# Designing a minibinder against a bacterial SH3 domain-containing protein

The target is an SH3 domain-containing protein from Enterobacterales.

Target sequence: MNSLAKVIKEHRSSYPNPITLRENEIVMISHCDLEWRGWIWIRQSSGNAGWAPQQIFTLSAPDRGICTENYTAYELSVAPGEVLTLEKKLNGWFWACNKSGESGWVPEENLMNISK

Starting binder sequence: MEKVREVRRYGYYFKIYYFEDRDYYVVYYYNKDGGDRYNFFMAPADDEYDLDDLIYEVYLYIKR

The predicted pose of the binder on its target:
Amino acid sequence: MNSLAKVIKEHRSSYPNPITLRENEIVMISHCDLEWRGWIWIRQSSGNAGWAPQQIFTLSAPDRGICTENYTAYELSVAPGEVLTLEKKLNGWFWACNKSGESGWVPEENLMNISK
Amino acid sequence: MEKVREVRRYGYYFKIYYFEDRDYYVVYYYNKDGGDRYNFFMAPADDEYDLDDLIYEVYLYIKR
């Protein structure tokens, strides 16, 4: 069941090369985010790195995780007044879809839920 | 890497490791001995947020 939200504060993507992970992919884990709890910095075997939610990993060693589901770190750039469909929430971010059919992560603080 | 706490609480075992390099904790938690995969929670260290606070936060995280 999806909710609707209105963008109340602009968000622009912070990462030009968002990571994309596959289920069962092995990644290196180095540290957690200082402000966004639950986000960890991972590095793929390709050398690409980015933030991912810790919920989608199990550890086989303190610095090595195994992905339990597909994931992309793509962030959706949005402007005030846009209406988004909210699909899921992790660690203070929503995976949301705009009118053009683009989906990506948006901080919850940038949104106001307008569903009844 | 240093183990700084090991405790059984809330029906789970918790093992907490401190990583000085980036000043954060890794909390392993389980209710039975697992194989070679571990459930975990990572959080930055905080002078005003002790290890008992962290364990409780992890418990709430488990119940999400």
């Amino acid at each position: 069941m999806n909710s609707l939200a209105k963008v109340i504060k602009e968000h622009r993507s912070s990462y030009p090369n968002p990571i994309t992970l596959r289920e069962n992919e092995i990644v290196m884990i180095s540290h957690c985010d200082l402000e966004w709890r639950g986000w960890i910095w991972i590095r793929q075997s390709s050398g690409n790195a980015g933030w991912a939610p810790q919920q989608i990993f199990t550890l086989s060693a303190p610095d090595r995780g195994i992905c339990t589901e597909n994931y992309t770190a793509y962030e959706l750039s949005v402007a005030p007044g846009e209406v988004l469909t909210l699909e899921k929430k992790l660690n203070g971010w929503f995976w949301a879809c705009n009118k053009s059919g683009e989906s990506g992560w948006v901080p919850e603080e940038n949104l106001m839920n307008i569903s009844k | 890497m240093e183990k700084v706490r090991e405790v059984r609480r809330y029906g789970y075992y918790f093992k907490i490791y401190y990583f000085e390099d980036r000043d954060y904790y890794v909390v392993y938690y389980y209710n039975k001995d697992g194989g070679d995969r571990y459930n975990f929670f990572m959080a930055p260290a905080d002078d005003e947020y002790d290890l008992d606070d962290l364990i409780y936060e992890v418990y709430l995280y488990i119940k999400r």

Every structure and every effect described here is predicted by computer, not measured.

## The loops, helix and central strands of the binder

The first design makes the loop edit D36S, and its predicted binding is about the same as that of the starting binder. The binder's Asp36 only grazes the target's Leu59 and Ser60, and serine makes no lasting contact, so there seems to be little here to lose. The starting binder remains the incumbent, the best design so far, on which each new edit is made.

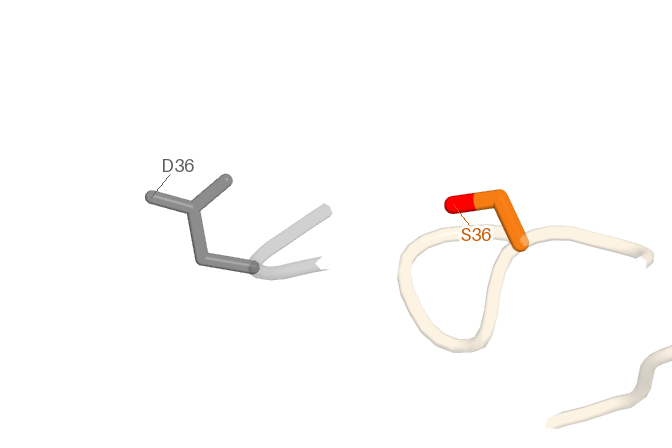
D36S, with the old side chain in gray laid onto the new pose and the new one in orange; target residues, blue in close-ups, are too distant to appear here. The close-ups each come from a single predicted structure, whose polar contacts are dashed; only those that persist from model to model count as bonds in the text.

Y61L, in the binder's helix, gives a design that is predicted to bind more weakly. Tyr61 rests against the target's Gln55, whereas the leucine design cannot be placed on the target with confidence. A flat ring with a polar tip may suit the glutamine better than a branched hydrocarbon does, but there are no reliable new contacts to confirm this. Tyr61 stays.

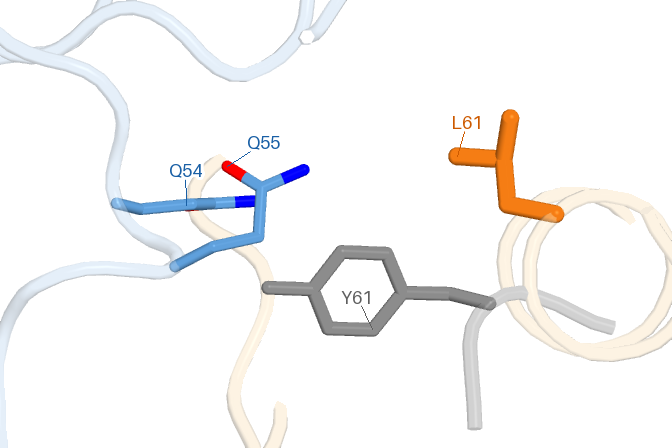
Y61L beside the target's Gln54 and Gln55.

With V26I+D50R, the binder is predicted to bind much more tightly. On its strand 2, Val26 hardly reaches the target's Leu59, while Ile26, one carbon larger, packs against both Leu59 and Pro62. Helix position 50 has no stable contact as either aspartate or arginine. Nearby contacts rearrange: the binder's Arg22 gains a hydrogen bond to the backbone of target Ile29, and its Tyr38 loses a backbone hydrogen bond with Leu59. Better hydrophobic filling is a plausible explanation, but the edits arrive together and neither can be credited alone. Both pass into the new incumbent.

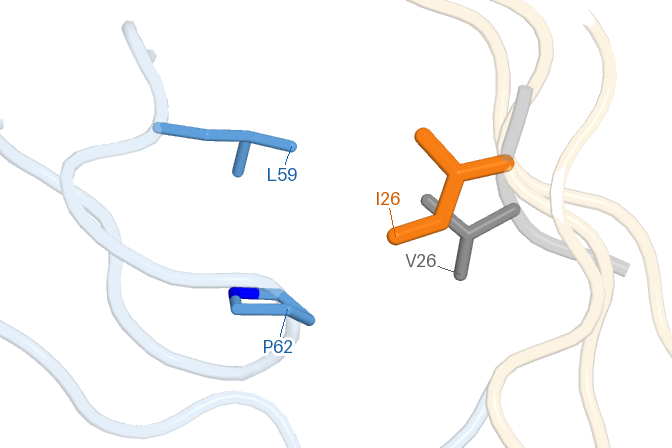
V26I with the target's Leu59 and Pro62.

The next design combines F19N+Y24Q and is predicted to bind more weakly than the incumbent. On strand 2, Phe19 lies against the target's Pro62 and Asp63, and asparagine gives up that contact. On strand 3, Gln24 still touches the target's His31 and Cys32, but it hydrogen-bonds to the backbone of Cys32, where Tyr24 bonds to that of Pro62. The binder also shifts on the target. Losing aromatic surface probably hurts, though the cost cannot be divided between the edits, and both are dropped.

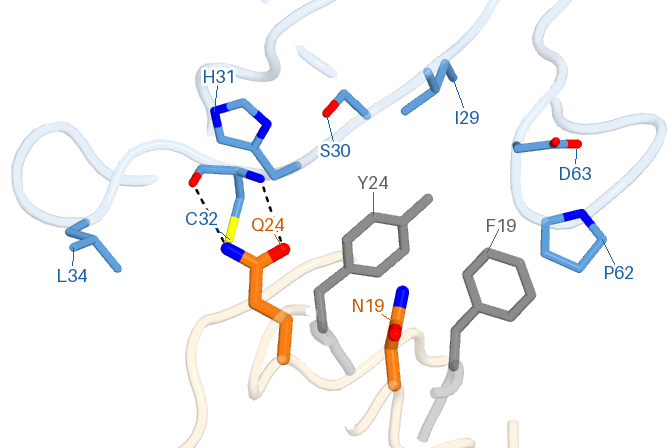
F19N+Y24Q among target residues including His31, Cys32, Pro62 and Asp63.

## Around the target's Trp36 and Asp63

E57H changes the helix, and the design is predicted to bind more tightly. Glu57 forms a salt bridge with the target's Arg37; histidine instead packs against the target's Trp36 and hydrogen-bonds to its backbone. The binder's Phe41 and Ala43 also settle against Trp36, and Phe41 reaches target Gly38. Exposed salt bridges compete with water, so covering a large aromatic side chain may well be the better trade. This design becomes the incumbent.

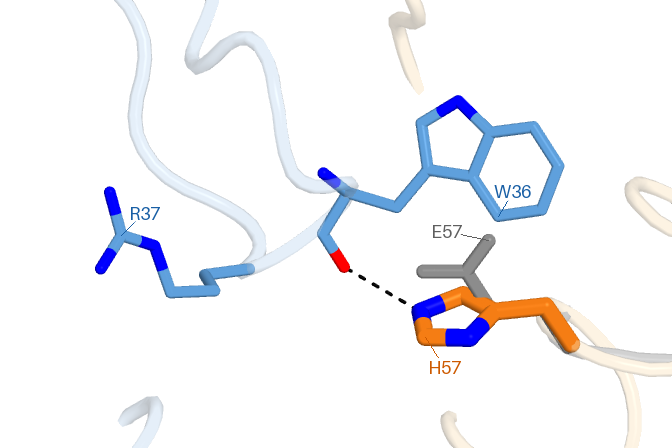
E57H next to the target's Trp36 and Arg37.

F19Y leaves predicted binding essentially unchanged. Tyrosine preserves the ring's contact with the target's Pro62 and Asp63 and adds a hydrogen bond to Asp63. That bond may only repay the cost of taking both polar groups away from water. The incumbent keeps Phe19.

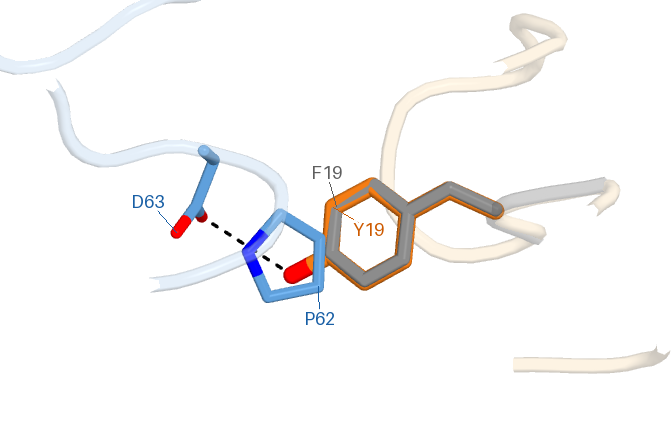
F19Y with the target's Pro62 and Asp63.

The loop edit D46R is also predicted to bind about as tightly as the incumbent. Asp46 has no persistent partner, and the longer arginine just brushes the target's Leu34, Glu35 and Trp36. Although its charge complements the glutamate, no salt bridge appears. The edit is not kept.

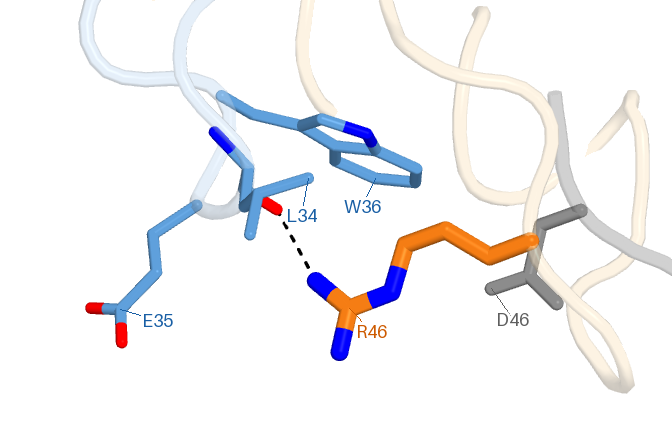
D46R near the target's Leu34, Glu35 and Trp36.

A design with P44V, on strand 4, is predicted to bind much more weakly. Pro44 sits against the target's Cys32 and Leu34. Valine keeps Leu34 and makes a hydrogen bond from its own backbone to target Trp36, but lets go of Cys32. Farther off, the binder's Arg22 loses its hold on target Ile29 and Asp63, and its Tyr24 leaves target His31. Proline's rigid ring may set a local shape on which those contacts depend. Pro44 is retained.

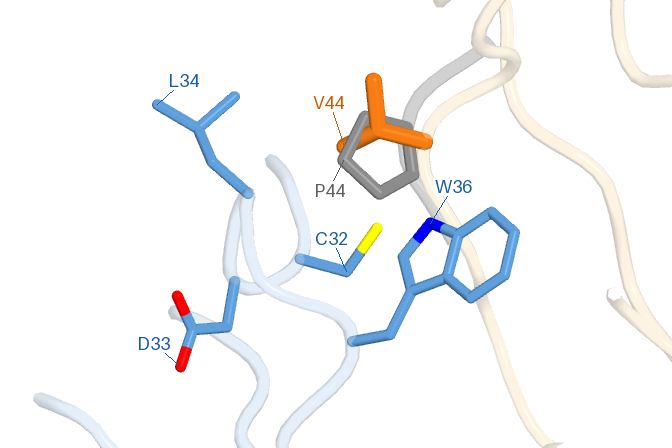
P44V with the target's Cys32, Asp33, Leu34 and Trp36.

## The binder's ends, helix and fourth strand

R64Q alters the binder's last residue, and the prediction is tighter binding. Arg64 finds no regular partner, whereas glutamine hydrogen-bonds to both the backbone and the side chain of the target's Asn91. An amide can donate and accept hydrogen bonds, which probably suits this neutral polar site. Although the binder's Phe41 loses touch with target Gln54, the design takes over as incumbent.

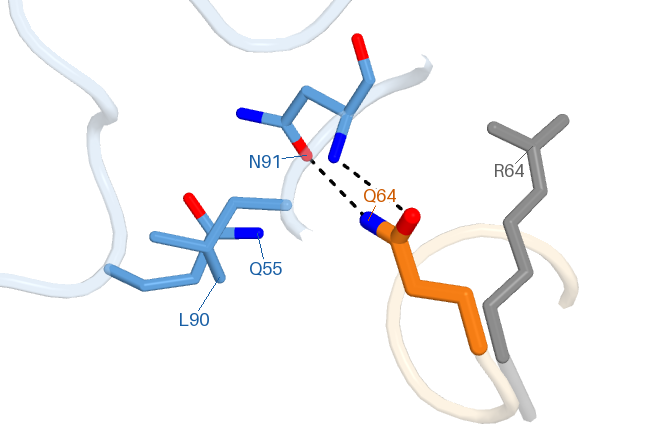
R64Q beside the target's Gln55, Leu90 and Asn91.

In the helix, D53A makes no appreciable difference to predicted binding. Aspartate and alanine both touch the target's Trp36, which suggests that this contact needs only the base of the side chain and not its charge. Asp53 stays in place.

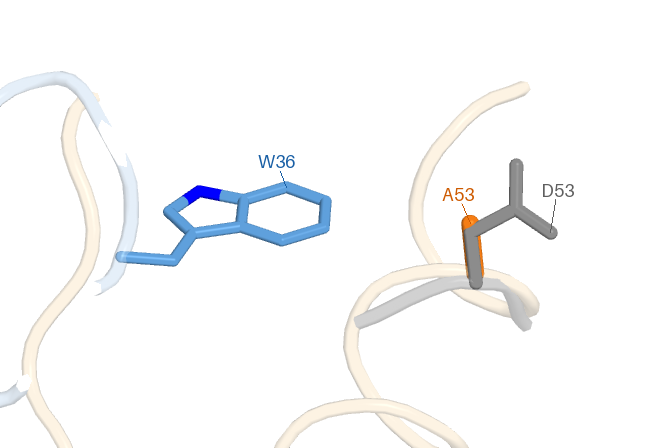
D53A and the target's Trp36.

A43V, on strand 4, is predicted to make the binder bind more weakly. In the current incumbent, Ala43 only skims the target's Cys32 and Trp36. Valine packs against Trp36, as the binder's Tyr49 now does, but helix residues Arg50 and Asp53 lose their contact with it. The added bulk seems to disturb the way the helix meets the tryptophan, and the edit is discarded.

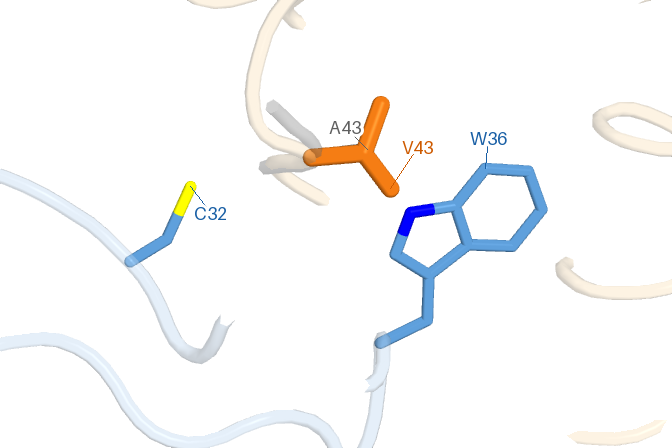
A43V with the target's Cys32 and Trp36.

On the same strand, F40L yields a design predicted to bind far more weakly. Phe40 spans the target's Gln54, Phe57 and Leu59, and with leucine no dependable binding arrangement emerges. Leucine is hydrophobic too, so the likely loss is the breadth and flatness of the ring. The incumbent holds on to Phe40.

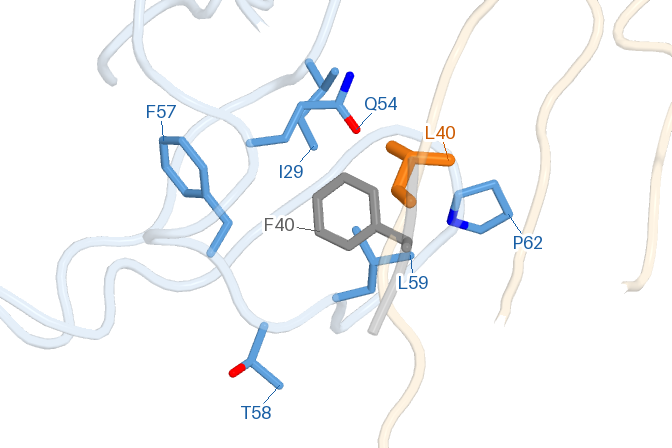
F40L among target residues including Gln54, Phe57 and Leu59.

M1L, at the binder's first residue, is predicted to bind about as well as the incumbent. Methionine and leucine both lean on the target's Pro62, so either nonpolar side chain appears adequate. Met1 remains.

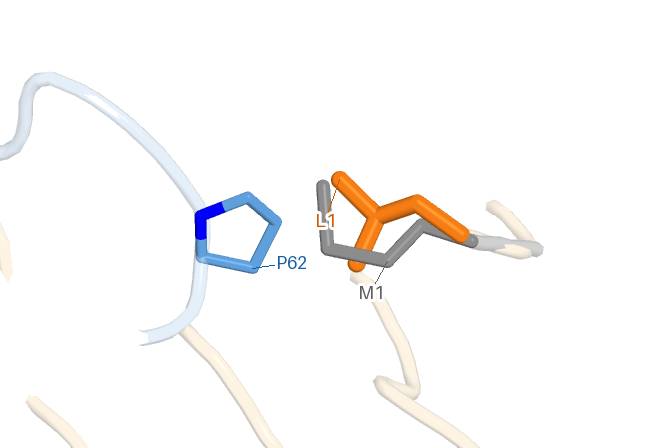
M1L next to the target's Pro62.

## The surfaces facing the target's Pro62, Leu59 and Trp36

For F19Q, the prediction is weaker binding. Phe19 covers the target's Pro62 and Asp63, while glutamine makes only glancing contact with Pro62. Aromatic rings pack well against proline, and a need for one here would fit the tolerance of tyrosine as well as the result of the earlier design containing asparagine. Phe19 is kept.

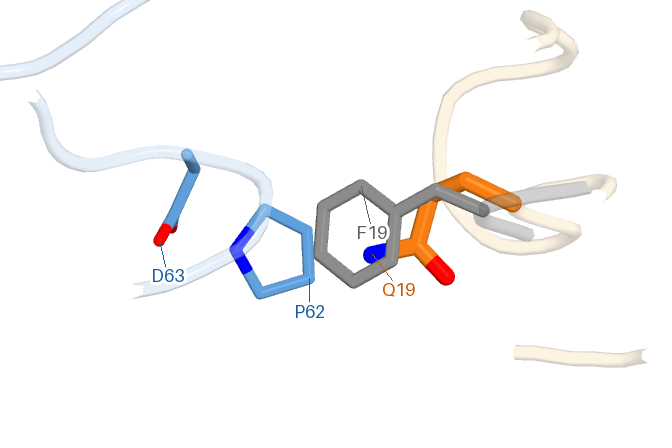
F19Q with the target's Pro62 and Asp63.

The helix edit L54K produces a design predicted to bind more weakly. Lysine touches the target's Trp36 as Leu54 does, but the binder's Arg50 and Asp53 come away from it. New contacts, from binder Pro44 to Trp36 and from binder Tyr61 to target Gly38, evidently do not compensate. A flexible, charged chain may seat the helix on the tryptophan less well than leucine, which stays.

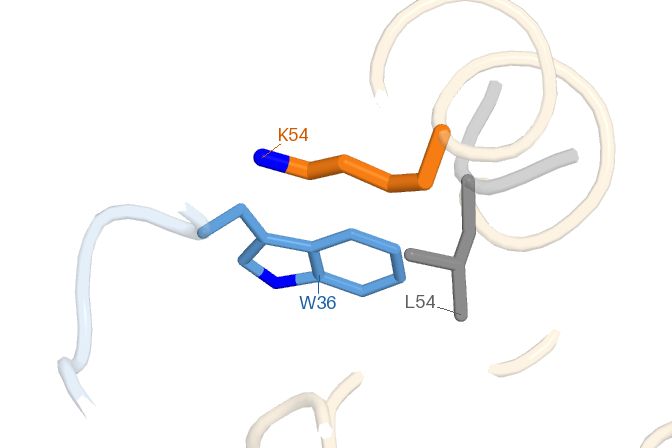
L54K beside the target's Trp36.

With F40M, the binder is predicted to bind much more weakly. Methionine reaches the target's Leu59 but gives up the ring's contacts with Gln54 and Phe57. The losses spread, as the binder's Tyr28 and Met42 both leave Leu59, and Met42 also leaves target Cys32. Together with the leucine result, this suggests that the ring anchors the surrounding packing in a way that these aliphatic side chains cannot. The edit is rejected.

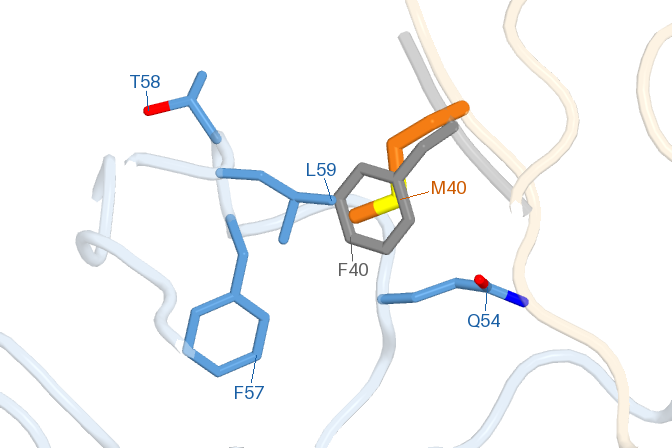
F40M with the target's Gln54, Phe57, Thr58 and Leu59.

One residue along, the F41H design is predicted to bind more weakly. Phe41 lies against the target's Trp36 and Gly38. Histidine keeps Trp36, hydrogen-bonds to its backbone and touches target Gln54, but loses Gly38. Meanwhile, the binder's Arg50 and Asp53 leave Trp36, and its Gln64 loses the bond to the backbone of target Asn91. The smaller, more polar ring apparently costs more in packing than its hydrogen bond returns, so Phe41 remains.

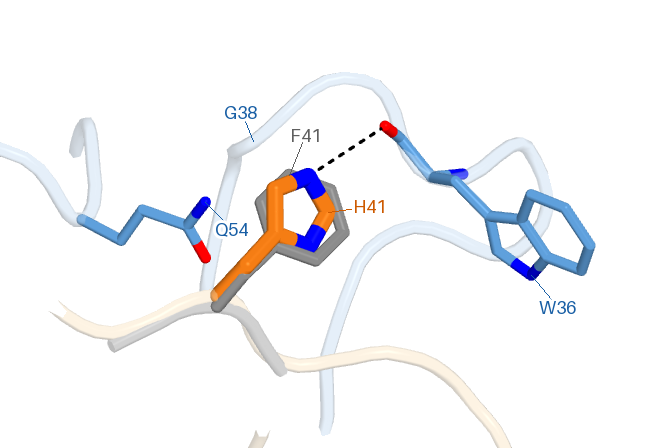
F41H near the target's Trp36, Gly38 and Gln54.

Far weaker binding is predicted for I26T. Ile26 fits against the target's Leu59 and Pro62, whereas threonine scarcely meets Leu59. The binder's Phe19 and Arg22 also slip off target Asp63, and its Tyr24 off target His31. Threonine is about the size of the original valine but carries a hydroxyl, so it is probably both too short and too polar for this patch. Ile26 is retained.

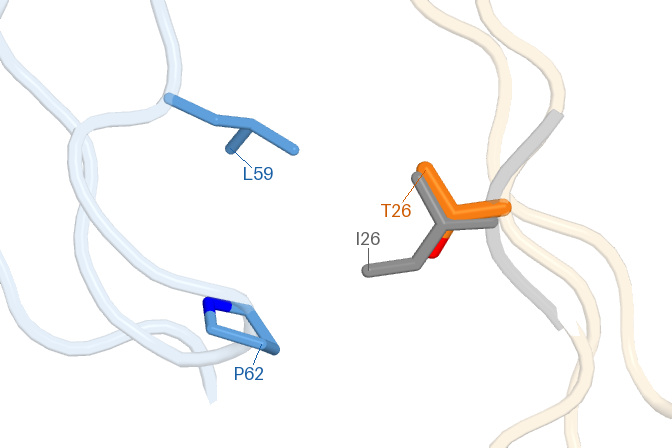
I26T with the target's Leu59 and Pro62.

The P44L design is predicted to bind more weakly. In this incumbent, Pro44 contacts the target's Cys32, Asp33 and Leu34. Leucine keeps Cys32 and Leu34 but loses Asp33, and the binder's Asp53 parts from target Trp36. Like valine, leucine hydrogen-bonds to Trp36 through its own backbone, yet in neither case does that seem to replace proline's compact, rigid fit. The incumbent stands.

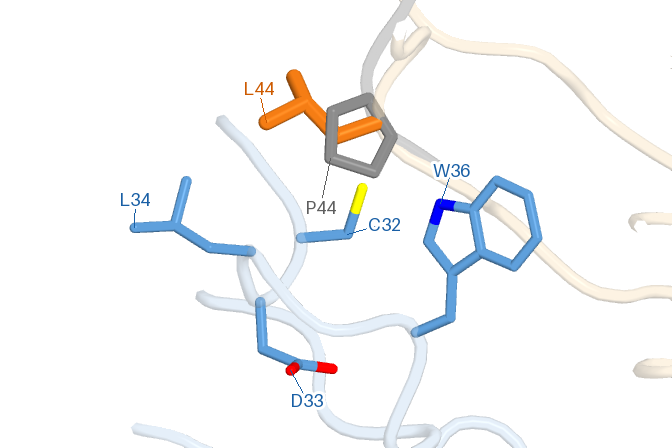
P44L beside the target's Cys32, Asp33, Leu34 and Trp36.

## The interface as a whole

The best design carries V26I+D50R+E57H+R64Q and is predicted to bind much more tightly than the starting binder, with a confidently modelled interface.

Final binder sequence: MEKVREVRRYGYYFKIYYFEDRDYYIVYYYNKDGGDRYNFFMAPADDEYRLDDLIYHVYLYIKQ

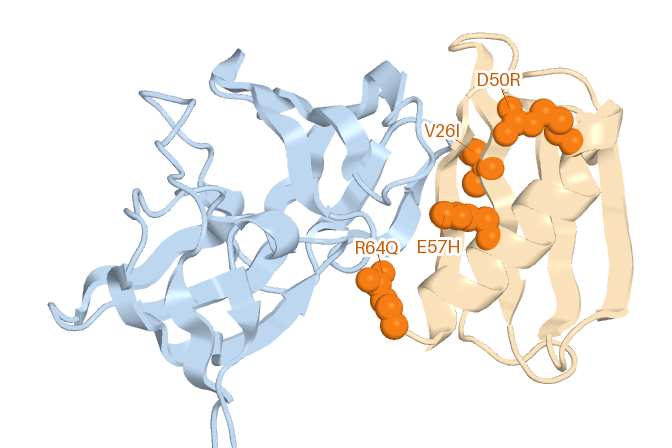
The final complex, with the target in pale blue, the binder in pale orange and the side chains that differ from the start as orange spheres.

The predictions favor a binder that covers the target's Phe57, Leu59 and Pro62 with closely fitting nonpolar side chains: phenylalanine at binder position 40, isoleucine at 26, and either phenylalanine or tyrosine at 19. The binder's Tyr28 and Met42 share this surface, though neither is tested by an edit. Against the target's Cys32 to Leu34, proline is favored at position 44.

Around the target's Trp36, the favored binder residues are phenylalanine at 41, leucine at 54 and histidine at 57, with a small alanine at 43. The target's polar Gln55 and Asn91 suit hydrogen-bonding partners, supplied by the binder's Tyr61 and Gln64. Binder positions 1, 36, 46 and 53 accept the edits tried with little predicted effect.

The predictions argue against removing the aromatic ring at binder position 19, 40 or 61, putting polar or charged side chains at 26, 41 or 54, enlarging Ala43, or replacing Pro44. They also suggest caution with any new hydrogen bond that comes at the expense of well-fitted packing nearby.